User: This site on a cupin domain protein mixes acidic and basic side chains with small hydrophobic patches. How does a nanobody satisfy such a mixed surface?

Target: MIRKKSELQVEVKENLNGGIGKVKLENIIQNEELKGKGRLFKRVALPVGSSIGVHDHTTDFEVYYILKGKGKVFDNGEFVEVNEGDVVYTADGEKHSIENIGEEDLEFVALVLYM

Starting nanobody: DVQLVESGGGLVQAGGSLRLSCAASGFTFSDYDMYWGRQAPGKGREWVSGIAYIPGITAYASSVKGRFTISRDNAKNTLYLQMNNLKPEDTALYYCARRDEEEWGDQKSYWGQGTQVTVSS

Computed backbone of the complex, before any changes:
Amino acid sequence: MIRKKSELQVEVKENLNGGIGKVKLENIIQNEELKGKGRLFKRVALPVGSSIGVHDHTTDFEVYYILKGKGKVFDNGEFVEVNEGDVVYTADGEKHSIENIGEEDLEFVALVLYM
Amino acid sequence: DVQLVESGGGLVQAGGSLRLSCAASGFTFSDYDMYWGRQAPGKGREWVSGIAYIPGITAYASSVKGRFTISRDNAKNTLYLQMNNLKPEDTALYYCARRDEEEWGDQKSYWGQGTQVTVSS
Repeated sequence: MIRKKSELQVEVKENLNGGIGKVKLENIIQNEELKGKGRLFKRVALPVGSSIGVHDHTTDFEVYYILKGKGKVFDNGEFVEVNEGDVVYTADGEKHSIENIGEEDLEFVALVLYM
Repeated sequence: DVQLVESGGGLVQAGGSLRLSCAASGFTFSDYDMYWGRQAPGKGREWVSGIAYIPGITAYASSVKGRFTISRDNAKNTLYLQMNNLKPEDTALYYCARRDEEEWGDQKSYWGQGTQVTVSS
């Protein structure tokens, strides 16, 4: 089965996990299509100055794969700049957040799988 | 209404053991991930252990791994934490929690009132 880009479900959420501003989330696949293997697989866009707040991953893990823009990531006690092609991996009770610190949308793929 | 009632706390000597229980009601227990957190005096809440609704998936904070064991009994709507080789730094108010993961990645937790664990040296 093929879904065209215009058919992908898109939502805009505000203050995700206590962050700042809006977050655009595009379903790469529906959460149910993960077949109970994971929670989500989405393309995310953060407008300039927007963020996803600090949250943790315990019985799951999360990967961000940065597609474009410049971000600042909280990585379990440390802030690190991320750019195109960088990967953020969070697991084992670790905490993370991500903020757009660039001059254009920060875009990344987010994948959450169960351990 | 979601209700989570912790029990089994108390005063114990270092090296001792306790088993905590959390009785859950007001929701379909088997559909949810559950976890234990703790809060020591003057500190923020710390995640201790989690158990997924999917069988066989558990996780532990590094400070308790190998000493604590999380389990659940879906027939009794009860979450457990077996705590062995307790240390004074394990002294805290222990909370049972239901973790909701929103479709969009937002995390919400429902907490019990907690049960006090005090480990004396």

Advisor: It has to match both charge and shape. All structures and binding effects here are computed predictions, not measurements. Numbering runs sequentially along each chain, without an antibody scheme. Each candidate carries swaps in the binder and is compared with the reference, the best design so far.

User: G50 in CDR2 grazes target T59, while D106 in CDR3 touches target L16 and hydrogen-bonds to N17's backbone. Tighter or looser binding after G50F/D106S?

Advisor: Looser, by prediction, with no reliable pose. Added bulk or a lost hydrogen bond could be responsible.

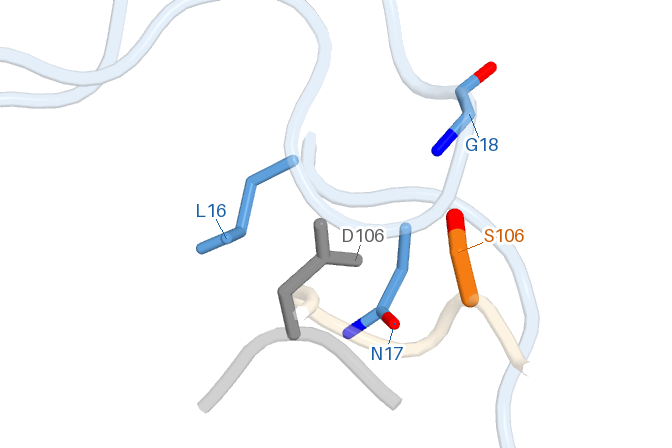
D106S on the earlier pose near target L16 and N17, with the old side chain gray, the new orange and the target blue. These views use one predicted model apiece and draw its polar contacts as dashes; a bond that most other predictions lack is treated as absent in the text.

User: D33 in CDR1 forms a salt bridge with target R39. Would D33L bind less well?

Advisor: Yes, less well in the model, which cannot place it confidently. Leucine has no charge to pair with arginine, the likely cost.

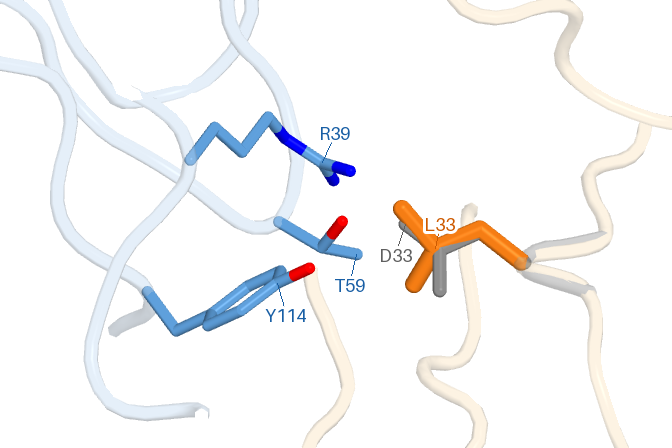
D33L on the earlier pose, near target R39.

User: In CDR3, E101 lies against target R39, near the like-charged D60, and E103's backbone bonds to target N31. Does E101D/E103N reduce the hold?

Advisor: No, the predicted hold is about the same, and the reference stays. D101 loses steady contact and N103 meets target N17. The pose shifts, adding CDR2 contacts with target Y114 and G36 but breaking binder R99's salt bridge to target D56, so gains may offset losses.

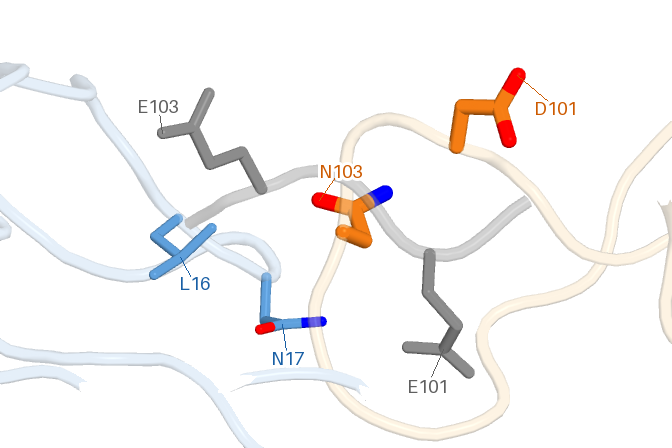
E101D/E103N near target L16 and N17, with the old binder overlaid on the new pose.

User: Does E101D alone, shortening the side chain against target R39, strengthen, weaken or preserve binding?

Advisor: Weakens, by this estimate. No dependable pose emerges; aspartate may be too short to pack as glutamate does.

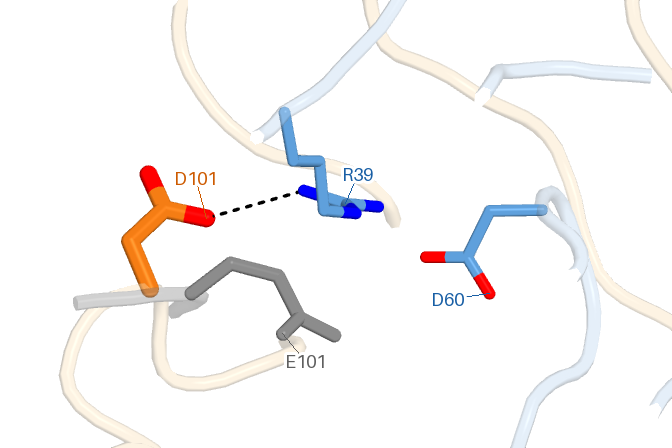
E101D beside target R39 and D60.

User: The backbone of G105 in CDR3 bonds to target N17. Tighter or looser after G105W?

Advisor: Looser, as modelled, without a settled pose. The loop probably lacks room for an indole here.

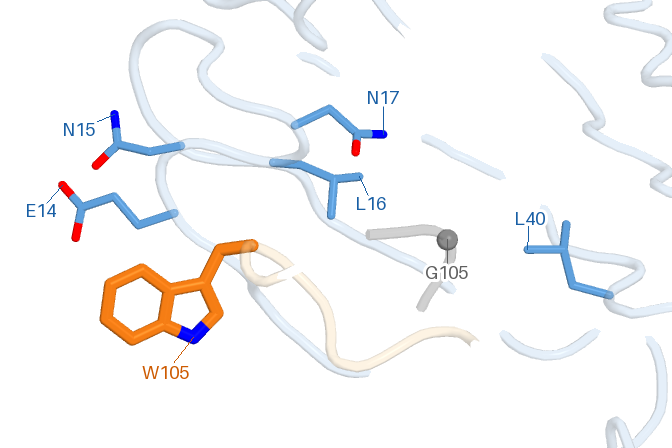
G105W on the earlier pose, near target L16, N17 and L40.

User: W104 in CDR3 spreads over target Q9, E11, K13, L25 and K42. Would W104A bind less well?

Advisor: No, it is predicted to bind better and becomes the reference. Alanine keeps only L25, but binder E102 gains a salt bridge with target K13, which binder D106 now touches too. Removing the ring seems to let its neighbours reach that lysine.

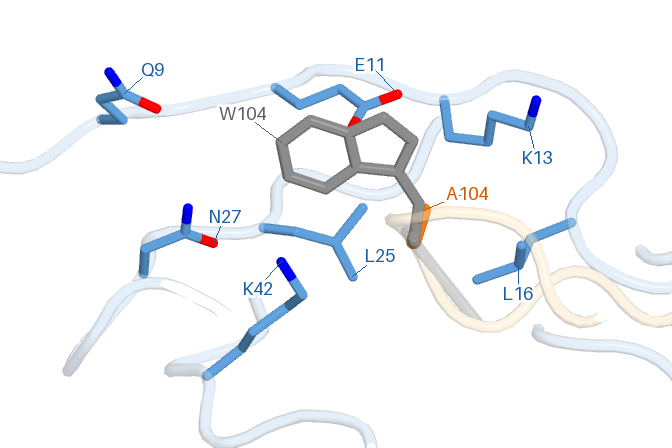
W104A among target E11, K13, L25 and K42.

User: A104 touches target L25. Q107 in CDR3 rests on target H55 and hydrogen-bonds with N17 and D56. Does A104W/Q107R reduce the hold?

Advisor: Yes, the computed hold drops sharply, leaving no trustworthy pose. Arginine may disrupt glutamine's bonds, but the returning tryptophan could share the blame.

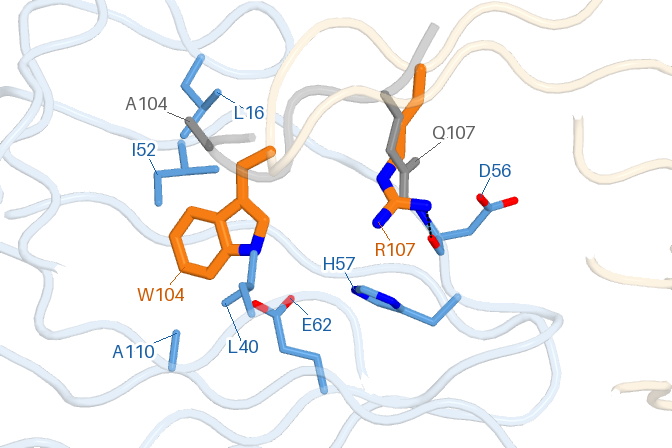
A104W/Q107R with target L16, D56 and H57.

User: With A104 on target L25 and G105 bonded to target N17, what is your estimate for A104D/G105A?

Advisor: Much weaker predicted binding, and no clear placement. A charge beside leucine could be costly, as could losing glycine's flexibility.

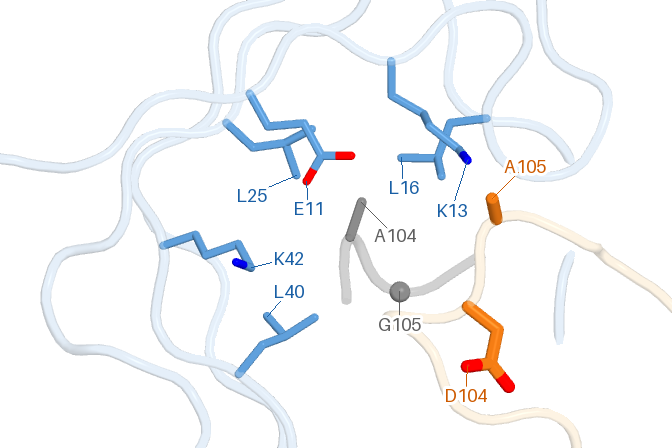
A104D/G105A on the earlier pose, near target K13, L16 and L25.

User: E103 has that backbone bond to target N31. Tighter or looser after E103N alone?

Advisor: Far looser, the model says, with the pose unresolved. Asparagine could make the same backbone bond, so that contact does not explain it.

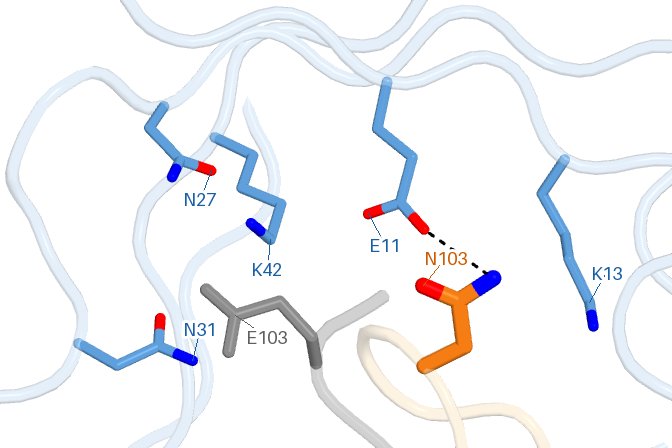
E103N near target N31 and K42.

User: P55 in CDR2 has no lasting target contact. Would P55R bind less well?

Advisor: No, it is expected to bind better, and is carried forward. Arginine hydrogen-bonds to the backbone of target G36, which apparently outweighs sitting near the positive target K37.

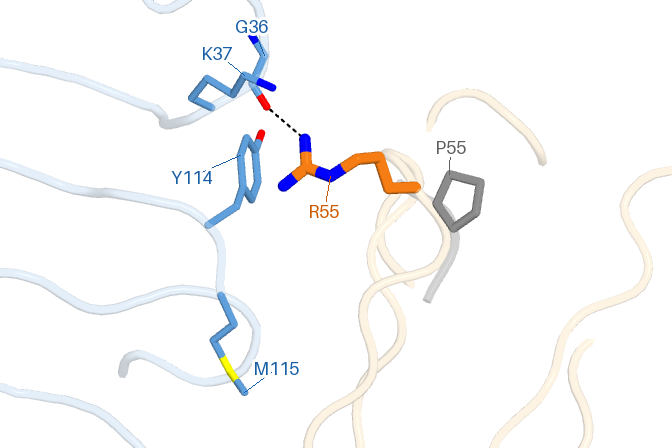
P55R beside target G36 and K37.

User: I51 in CDR2 brushes target T59, and E101 still sits on target R39 near D60. Does I51L/E101Y reduce the hold?

Advisor: No, the predicted hold is firmer, and both swaps join the reference. L51 still only brushes T59 and Y101 lies against R39, though binder I57 leaves target M115. Tyrosine plausibly keeps the packing without repelling D60, but this pair does not separate the two contributions.

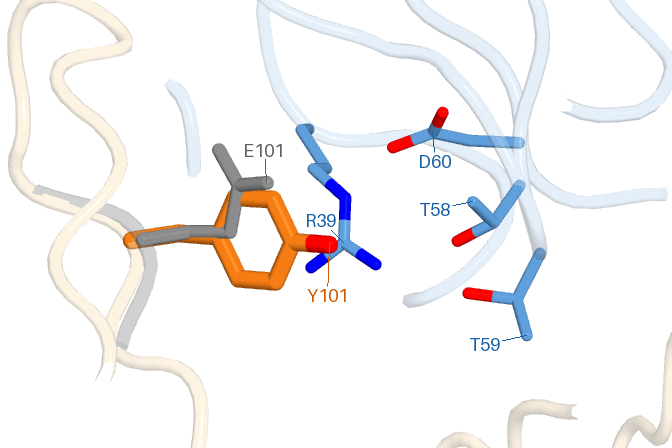
E101Y beside target R39 and D60.

User: A59 in CDR2 nestles against target T59 and M115. Does A59L strengthen, weaken or preserve binding?

Advisor: Weakens it greatly, by this estimate. Leucine keeps both partners and some contacts appear elsewhere, but binder Y35 and R55 lose their hydrogen bonds to target T58 and G36. The extra bulk probably pushes the binder out of register.

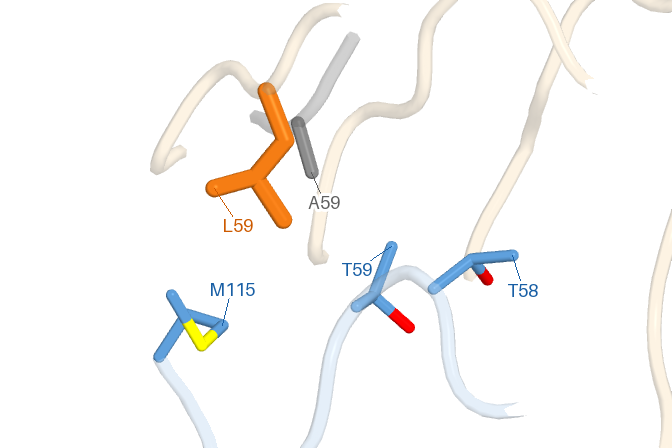
A59L against target T59 and M115.

User: A104 now contacts target K13 and L25. Tighter or looser after A104W?

Advisor: Looser, by prediction. Tryptophan adds target K42, but binder E102 loses its bridge to K13 and binder E103 loses contacts with target N31. The ring seems to cost its neighbours more than it contributes.

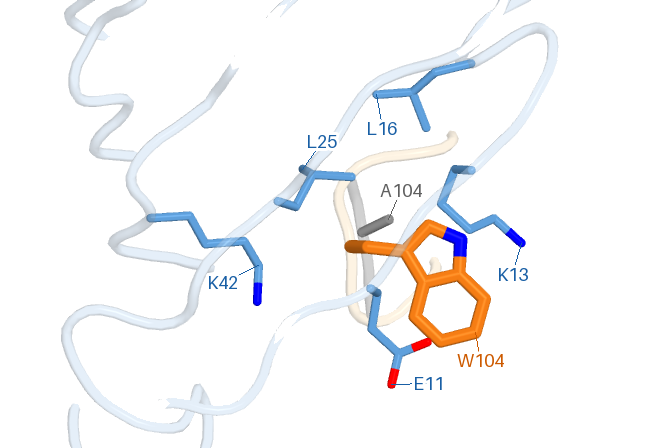
A104W among target K13, L25 and K42.

User: Y101 leans on target R39, and A104 on target K13 and L25. Would Y101D/A104W bind less well?

Advisor: Yes, far less well as computed, with no convincing pose. The drop exceeds that for A104W alone, suggesting aspartate adds its own penalty.

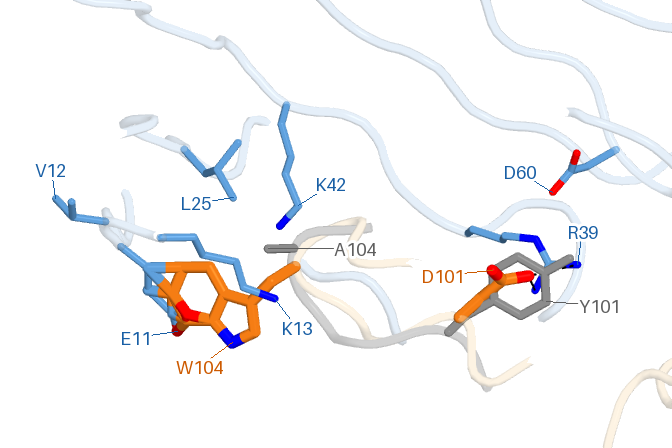
Y101D/A104W with target K13, L25, R39 and D60.

User: E103 now hydrogen-bonds to target N31 and forms a salt bridge with target K42. Does E103N reduce the hold here?

Advisor: No, the modelled hold is essentially unaffected, and the reference keeps glutamate. Asparagine bonds to target E11 and N31 and retains backbone bonds to N31 and K42, perhaps compensating for the bridge. The same swap was very costly earlier, so its surroundings appear to matter.

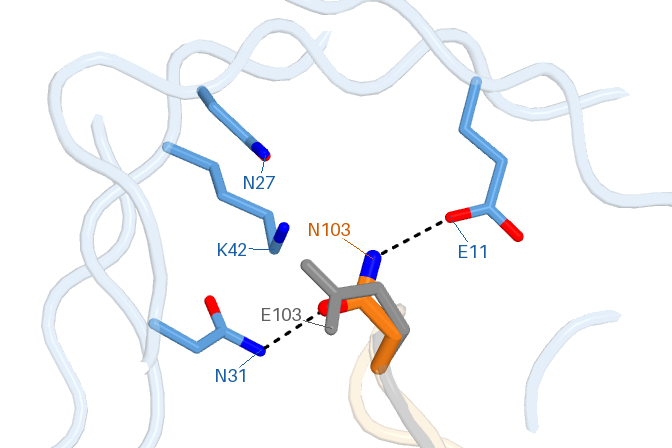
E103N among target E11, N31 and K42.

User: R55 bonds to target G36, and I57 in CDR2 rests on target Y114. What is your estimate for R55K/I57E?

Advisor: Binding is predicted to weaken greatly. Lysine loses the G36 bond while staying near target K37, glutamate sits on target M115 instead, and binder A59 leaves target T59. Uncompensated repulsion or a charge on a hydrophobic patch could each hurt.

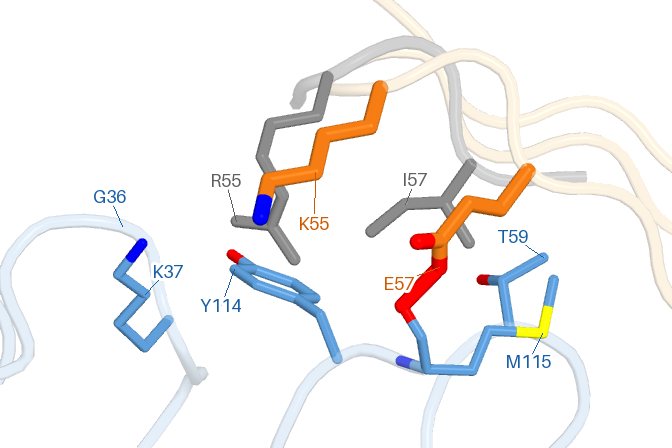
R55K/I57E near target G36, K37, Y114 and M115.

User: I54 in CDR2 fits against target G36 and Y114. Tighter or looser after I54F?

Advisor: Looser, in the model. Phenylalanine keeps both contacts, but binder R55 loses its bond to G36, possibly displaced by the larger ring.

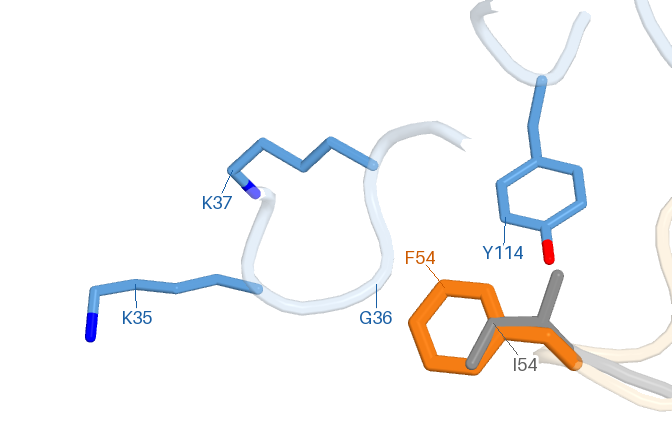
I54F beside target G36 and Y114.

User: Y101 lies against target R39. Would Y101D alone bind less well?

Advisor: Yes, less well by prediction, despite a new salt bridge with R39. Binder E103 loses its bridge to target K42 and some contact with N31. An acid near target D60 may also be unwelcome.

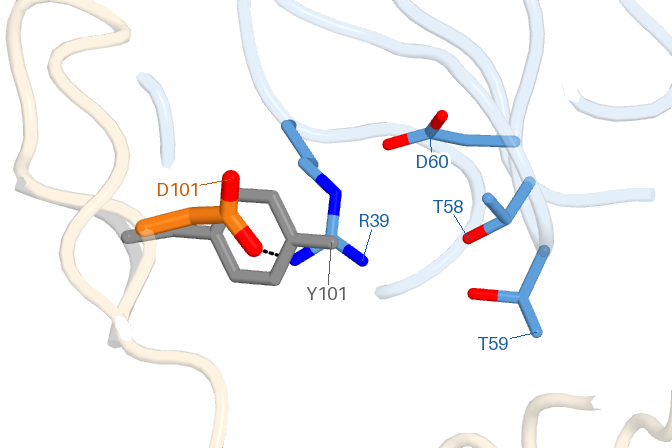
Y101D beside target R39 and D60.

User: D33 still pairs with target R39. Does D33N reduce the hold?

Advisor: Yes, the predicted hold falls steeply. Asparagine finds no stable partner, and binder Y35 and G105 lose their bonds to target T58 and N17, although CDR2 gains contacts with target M115. Asparagine is nearly aspartate's size, so, as with D33L, the missing charge is the likely cause.

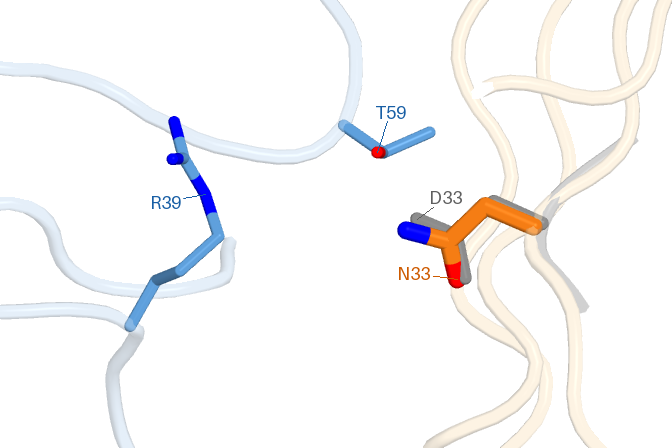
D33N near target R39 and T59.

User: Which candidate ranks highest overall?

Advisor: The one carrying I51L/P55R/E101Y/W104A, predicted to bind far better than the start, with a confidently modelled interface.

Its sequence: DVQLVESGGGLVQAGGSLRLSCAASGFTFSDYDMYWGRQAPGKGREWVSGLAYIRGITAYASSVKGRFTISRDNAKNTLYLQMNNLKPEDTALYYCARRDYEEAGDQKSYWGQGTQVTVSS

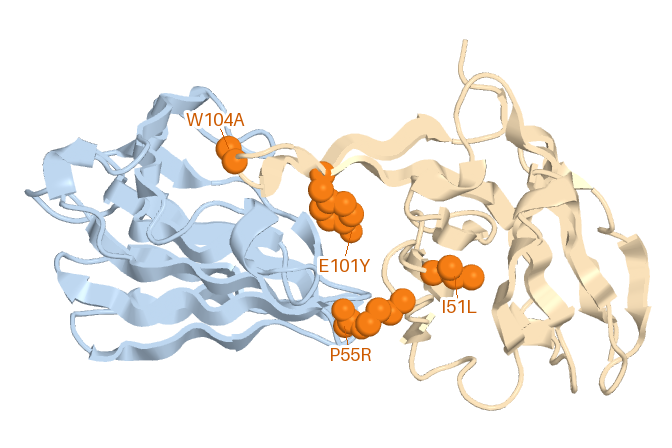
The whole complex, with the target pale blue, the binder pale orange and the I51L/P55R/E101Y/W104A side chains as orange spheres.

User: What does this target want from a binder?

Advisor: The predictions favor an acid at binder position 33 to pair with target R39, and neutral tyrosine at 101 to lie against it. In CDR2, they favor isoleucines at 54 and 57 on target Y114, arginine at 55 reaching target G36's backbone, and a small alanine at 59. In CDR3, alanine at 104 appears to free E102 and D106 to engage target K13, while G105 and Q107 bond to target N17. Binder Y35 and W47 on target T58, and R99 on target D56, also line the interface but are never varied.

The predictions disfavor extra bulk at 54, 59, 104 or 105, an acid at 101, and loss of the charge at 33. Asparagine at 103 is tolerated only in some backgrounds. A swap's own new contact can be worth less than the neighbouring bonds it disturbs.